# Shaping a nanobody against an Agrobacterium DUF3768 protein

The target was the DUF3768 domain-containing protein from Agrobacterium vitis.

Target sequence: METVPLPHGEAINFVNDCKRKSAKILGMELVYRRGGDLVLDNKNIVDFTMINYETRDWSSDADFLLRYLRDEGDHDALFVIVYE

Starting nanobody, numbered sequentially along the chain: QVQLQESGGGLVAAGGSLRLSCAASGNTDSIYVMGWYRQAPGKERELVASIFTIGYINYADSVKGRFTISRDNAKNTVYLAMASLKPEDTAVYYCAADVARGTLLSRLGLPPHYYWGQGTQVTVSS

A model of the two together, with the target as the first chain:
């Protein structure tokens, strides 16, 4: 499943909710508004399923996203989070 | 088109260190992940470490604590610092890069890499 594009604060809330519910986050990508359209950021993507999928600590993956959103995340971006 | 050029391989004594470099050139604007694979004779190519442009880093369990992947954010260049090398690390090391195509949801579960370097030999003597 994926979220709608979320503003920065709502993305943080969603990741925290996933941690609380033990829901697995599979990755995140950024989109930007350009006029009336949404355009994917072709560089700022993470796919947590690429290595060690069956042994992953999904809480650590969520912690990475929280650190990224708080320290690096562009407040002008929207965030699409893929989860199961 | 993306071109990848590895450097830094060689012969090193067990317990020693090496640093591999991989420079990407060409149409690099859509590279979202770069990494290192290795292949020993008679074995399948295996992922060693990956680094996403967003900053997320993965390691194979066999190299955790000994290898460090890093990226020059101003360049599409990735490094693999290898310490405490063991004879079982002997392999050809390949740089790999994947480019963004479509949404993340559409790519999950698909093979991630479309571009490979030519490889650089690392030989660890006992």

All structures and binding effects described here were predicted by computation, not measured.

## The CDR2 face and its flanking loops

The first candidate, Y56I with L104Y, left the binder's predicted hold far looser than that of the starting design. Binder Tyr56 had lain against target Val46, Phe48 and Phe64 and hydrogen-bonded to target Arg56 and Asp61. In CDR3, Leu104 had covered the target strand from Gly27 to Glu29, plus Asp47 and Val82. The candidate could not be placed reliably, and the starting sequence remained the working design.

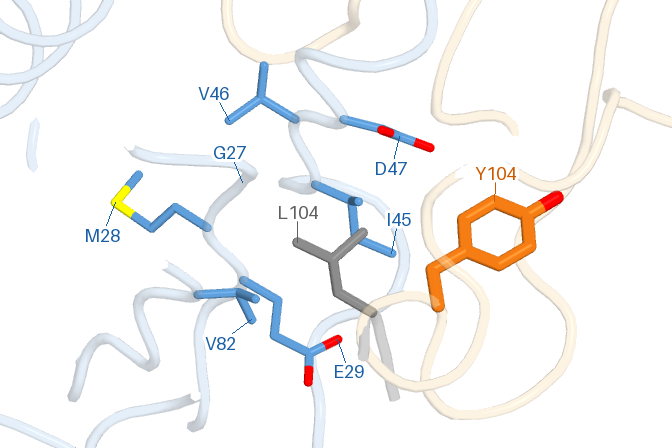
L104Y near target Gly27 to Glu29, with the old side chain gray, the new one orange and target residues blue. These views use one predicted model apiece and draw its polar contacts as dashes; the text goes by what most predictions agree on, which may be fewer bonds.

After Y32D and T53V, predicted affinity was lower. Tyr32 in CDR1 had touched target Lys43, Ile45 and Met50, whereas aspartate reached only Ile45, and binder Ser30 lost its hydrogen bond to target Asn42. Valine in CDR2 kept threonine's contact with target Lys43, so the missing aromatic ring seemed the likelier cause.

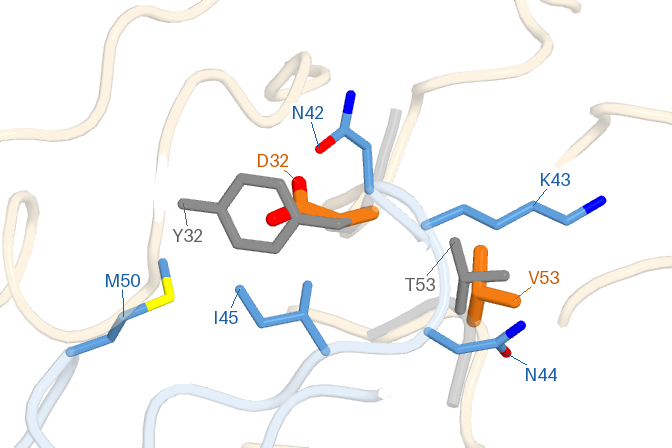
Y32D and T53V beside target Asn42, Lys43, Ile45 and Met50.

With F52L and N58Q in CDR2, the binder was predicted to grip the target worse. Binder Phe52 had spanned target Val46, Asp47 and Met50, but leucine met only Val46. Glutamine preserved the contact with target Ile51. Nearby packing also thinned, suggesting that the broad ring helped seat its neighbors.

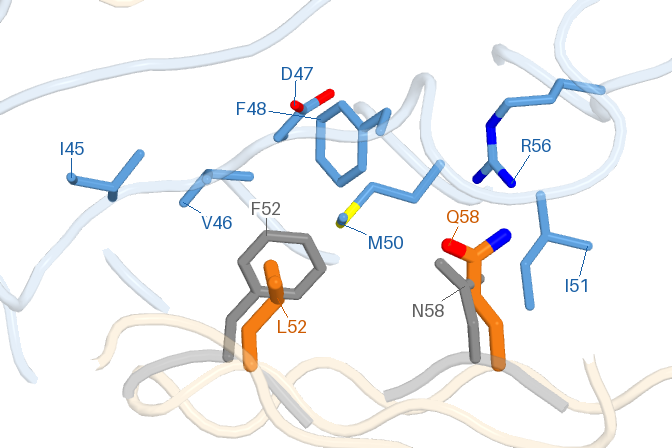
F52L and N58Q with target Val46, Asp47, Met50 and Ile51.

Binding was evaluated for G55R with L104I, which hurt it severely in the prediction. Binder Gly55 had only grazed target Phe64, while Leu104 had made a backbone hydrogen bond to target Glu29. No dependable complex emerged. Glycine permits backbone turns that other residues resist, so arginine may have distorted CDR2, although the isoleucine could also have contributed.

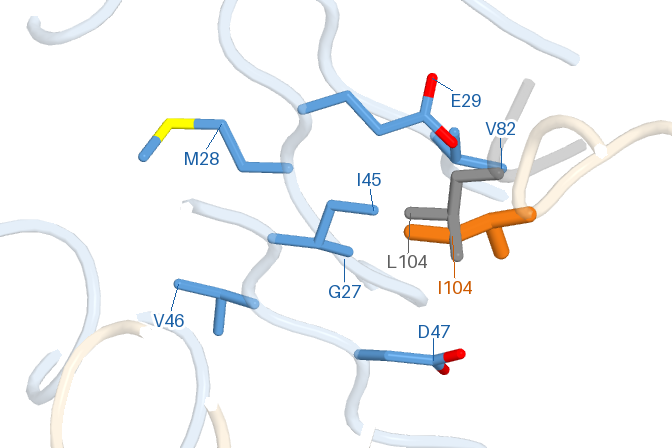
L104I beside target Gly27 to Glu29, Asp47 and Val82.

Swapped into the working design, T53S and I54L impaired modelled binding. Binder Ile54 had fitted among target Asn44, Ile45, Val46, Phe64 and Tyr68, and leucine lost Phe64. Serine added hydrogen bonds to the target backbone at Lys43 and Ile45, but CDR1 lost contacts with target Asn42 and Lys43. The new bonds apparently did not repay those losses.

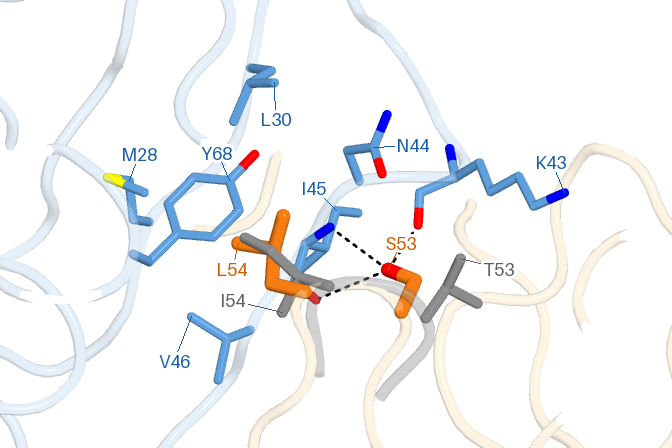
T53S and I54L with target Lys43 to Val46 and Tyr68.

## CDR3 and the rim of the interface

Predicted engagement of the target by the L104E and L108M candidate stayed about the same. Glutamate gave up the packing of binder Leu104 and merely brushed target Glu29 and Leu40. Binder Leu108 had touched target Leu26 and Val82, whereas methionine reached Gly27, Glu29, Val46, Asp47 and Val82, perhaps compensating by covering the vacated surface. Neither mutation was kept.

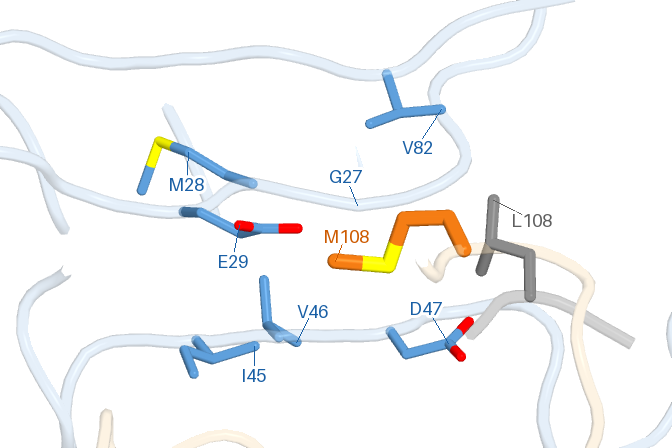
L108M beside target Gly27, Glu29, Val46, Asp47 and Val82.

Y59N in CDR2 and Y114R in CDR3 left the computed hold tighter. Neither tyrosine had touched the target steadily. Asparagine now skimmed target Ile51 and Asn52, and arginine skimmed target Met50, which binder Tyr32 no longer touched. These marginal contacts did not explain the gain. Both mutations entered the working design.

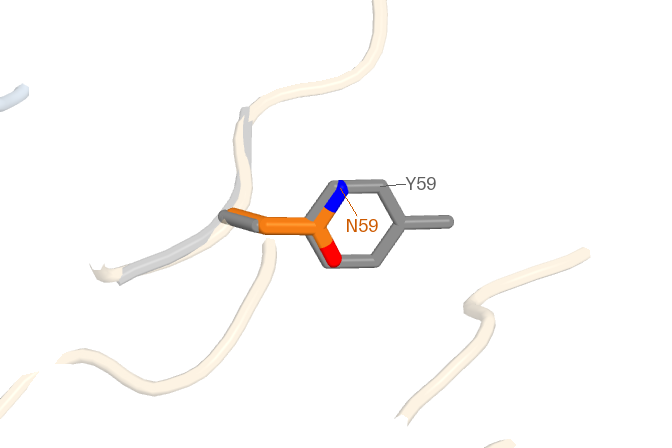
Y59N, with no target residue near enough to be drawn.

After D98S and L108I in CDR3, the expected affinity fell. Serine, like aspartate, scarcely reached target Met50. Binder Leu108 had rested only on target Leu26 in this working design, and isoleucine added Gly27, Glu29, Asp47 and Val82. Wider contact thus did not guarantee a better design, and the cause of the decline remained unclear.

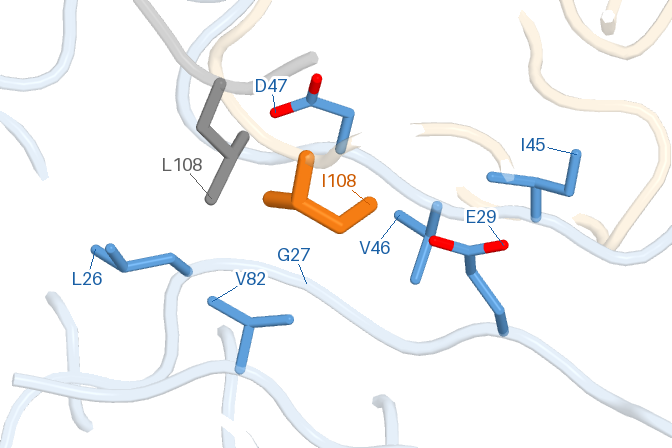
L108I near target Leu26, Glu29 and Val82, with the old binder laid onto the new pose.

With G55F and L104D, the modelled grip was far worse, and the binder found no convincing placement. Aspartate would have put a negative charge where binder Leu104 had met acidic target Glu29 and Asp47. Yet glutamate had been tolerated there alongside L108M, which cast suspicion on replacing the small glycine near target Phe64.

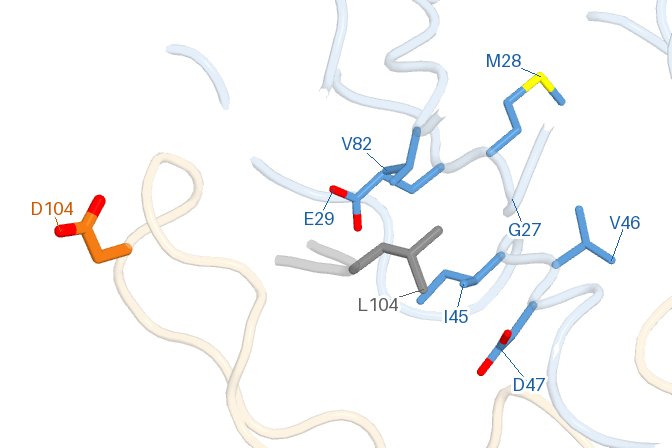
L104D near target Glu29 and Asp47, with the variant laid onto the earlier design's pose.

## Around the target stretch from Lys43 to Met50

The pairing of F52L with D98E hurt predicted binding greatly. Leucine again retained target Val46 while giving up the ring's contacts with Asp47 and Met50. Binder residue 98 remained at the fringe of target Met50. The repeated loss supported a need for phenylalanine at binder position 52, although F52L was never tried alone.

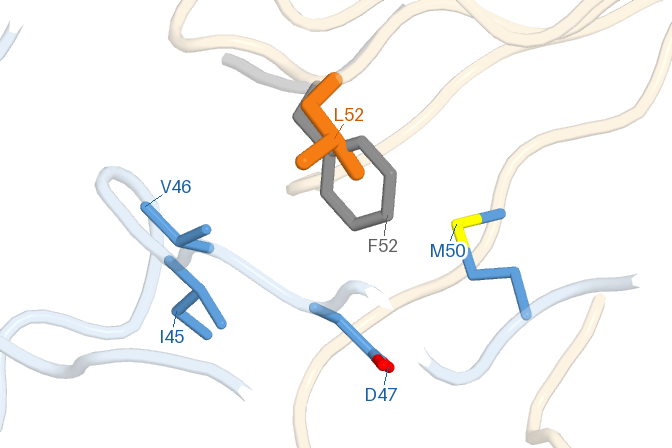
F52L with target Ile45, Val46, Asp47 and Met50.

Introduced into the working design, Y32I and I54V sharply impaired computed binding. Binder Tyr32 had leaned on target Lys43 and Ile45, and binder Ile54 on target Asn44, Val46, Phe64 and Tyr68. Shrinking both side chains may have left these surfaces poorly covered, but the new complex was too uncertain to show this.

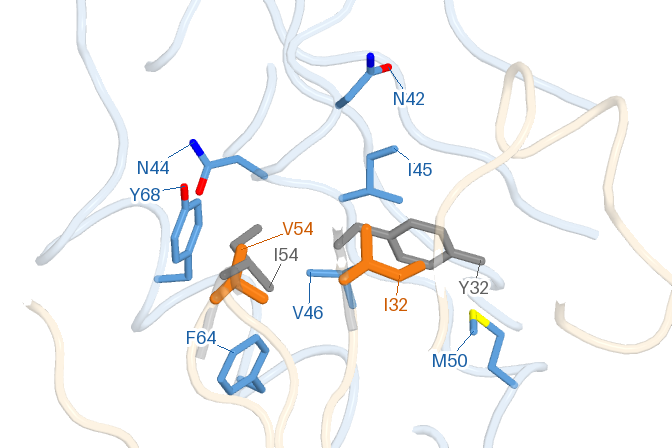
Y32I and I54V near target Ile45, Val46, Phe64 and Tyr68.

Predicted engagement by the T53W and G55I candidate waned steeply. Tryptophan still met target Lys43, isoleucine only grazed target Phe64 as glycine had, and binder Ile31 gained a backbone hydrogen bond to target Lys43. The contacts offered no explanation, though strain from bulky residues in the CDR2 turn would fit the other Gly55 replacements.

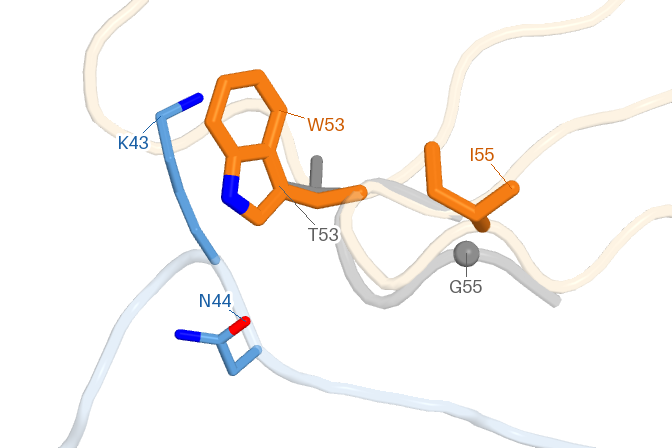
T53W and G55I beside target Lys43 and Asn44.

Y32I with L105V left the modelled hold much looser. Isoleucine exchanged tyrosine's contacts with target Lys43 and Ile45 for Met50, while valine in CDR3 kept leucine's contacts with target Glu2 and Val82. Packing on target Leu26 and Asn42 also diminished. As with Y32D, the smaller side chain seemed unable to replace the ring.

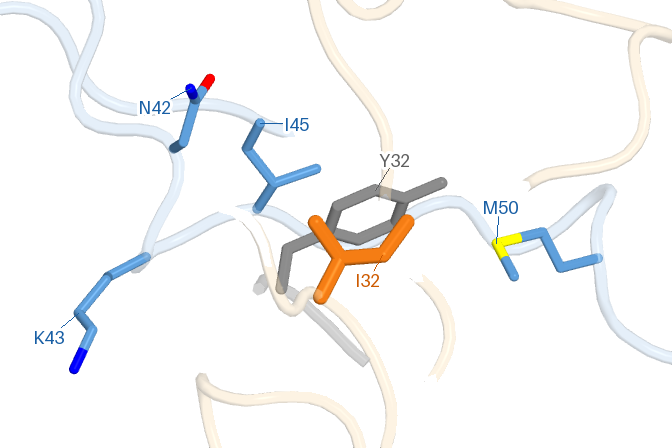
Y32I with target Asn42, Lys43, Ile45 and Met50.

After I54F and L105K, predicted affinity was far lower, and no trustworthy arrangement was found. Phenylalanine may have been too large for the place of binder Ile54 between target Val46, Phe64 and Tyr68. Lysine might have suited target Glu2, but it also brought charge to where binder Leu105 had touched nonpolar target Val82.

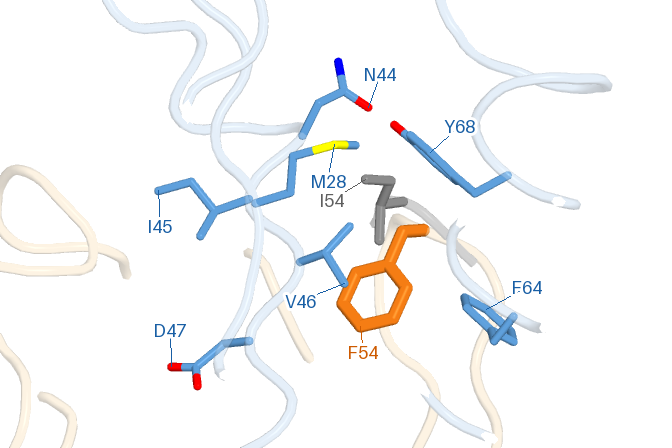
I54F among target Asn44, Val46, Phe64 and Tyr68.

## The target's Phe48 patch and Glu29 strand

With Y56I and T103F, the binder was expected to grip far worse. Isoleucine kept target Phe48 and Phe64 and touched Ile51 and Arg56, but lost Val46 and tyrosine's hydrogen bonds. Binder Thr103 had hardly reached target Glu29 and Leu40, whereas phenylalanine pressed against both and Val31. Its bulk may have shifted binder Leu104, which lost target Gly27 and Met28.

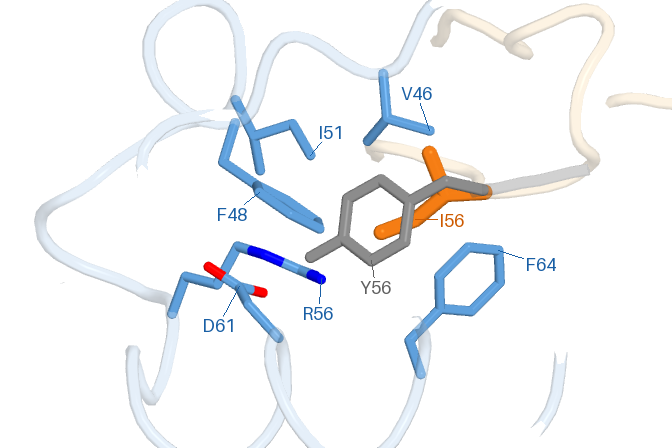
Y56I beside target Val46, Phe48, Arg56, Asp61 and Phe64.

Binding was computed for Y56N with L104A, and the pair helped. Asparagine lost tyrosine's hydrogen bonds but, unlike isoleucine, retained target Val46 along with Phe48 and Phe64. Alanine traded leucine's broad packing for target Ile45 and kept the backbone bond to target Glu29. In the binder framework, Ala60 gained contact with target Ile51, and Asp61 a backbone hydrogen bond to target Asn52. The smaller side chains perhaps let the binder settle differently. Both mutations were carried forward.

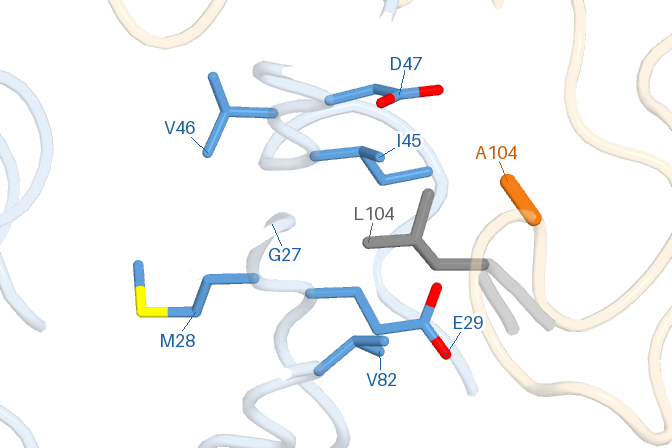
L104A near target Gly27 to Glu29, Ile45 and Val82.

Placed in this working design, I54F and N56S severely impaired predicted binding. Binder Ile54 and Asn56 had shared target Val46 and Phe64, and their replacements yielded no reliable structure. Crowding by phenylalanine would fit the earlier I54F result, though serine may also have been too short to preserve the packing.

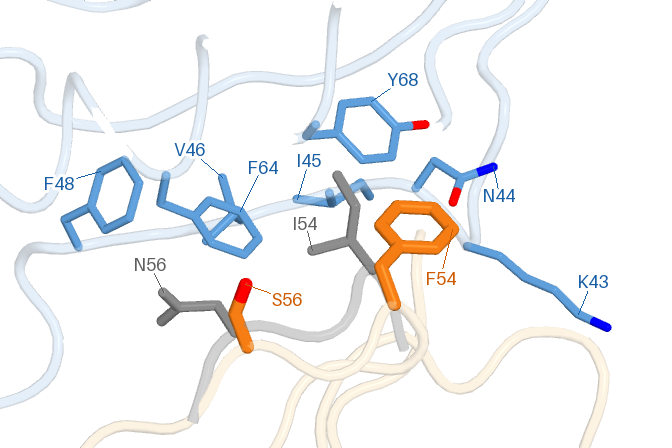
I54F and N56S near target Val46, Phe48, Phe64 and Tyr68, with the variant laid onto the earlier design's pose.

## The interface as a whole

The best design carried Y56N, Y59N, L104A and Y114R. It was predicted to bind far better than the start, with a confidently modelled interface.

Final sequence: QVQLQESGGGLVAAGGSLRLSCAASGNTDSIYVMGWYRQAPGKERELVASIFTIGNINNADSVKGRFTISRDNAKNTVYLAMASLKPEDTAVYYCAADVARGTALSRLGLPPHRYWGQGTQVTVSS

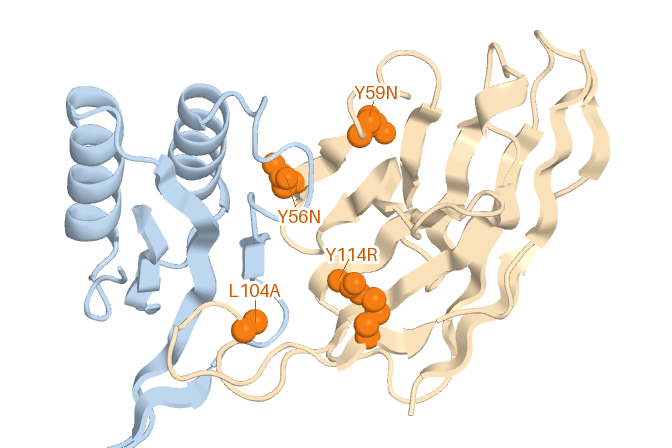
The final complex, with the target pale blue, the binder pale orange and side chains that differ from the start as orange spheres.

The predictions favored a closely fitted, largely nonpolar center in CDR2. Binder Phe52 supplied a ring across target Val46, Asp47 and Met50, binder Ile54 fitted against target Phe64 and Tyr68, and binder position 55 fared best as glycine. In CDR1, aromatic Tyr32 covered target Lys43 and Ile45.

Around that center, the models preferred compact Asn56 and Ala104 together, and polar Asn59 and Arg114 together. Hydrogen bonds lined the edges, joining binder Asn58 to target Arg56, binder Asn59 and Asp61 to target Asn52, and the backbone of binder Ala104 and Leu105 to target Glu29. Binder Leu105 took over the packing on target Gly27, Met28 and Asp47.

The predictions disfavored removing the rings at binder positions 32 and 52, reshaping Ile54, adding bulk at 55 and placing isoleucine at 56. Because mutations always came in pairs, each single-position preference remained an inference. Overall, they favored preserving the central fit over simply adding contacts.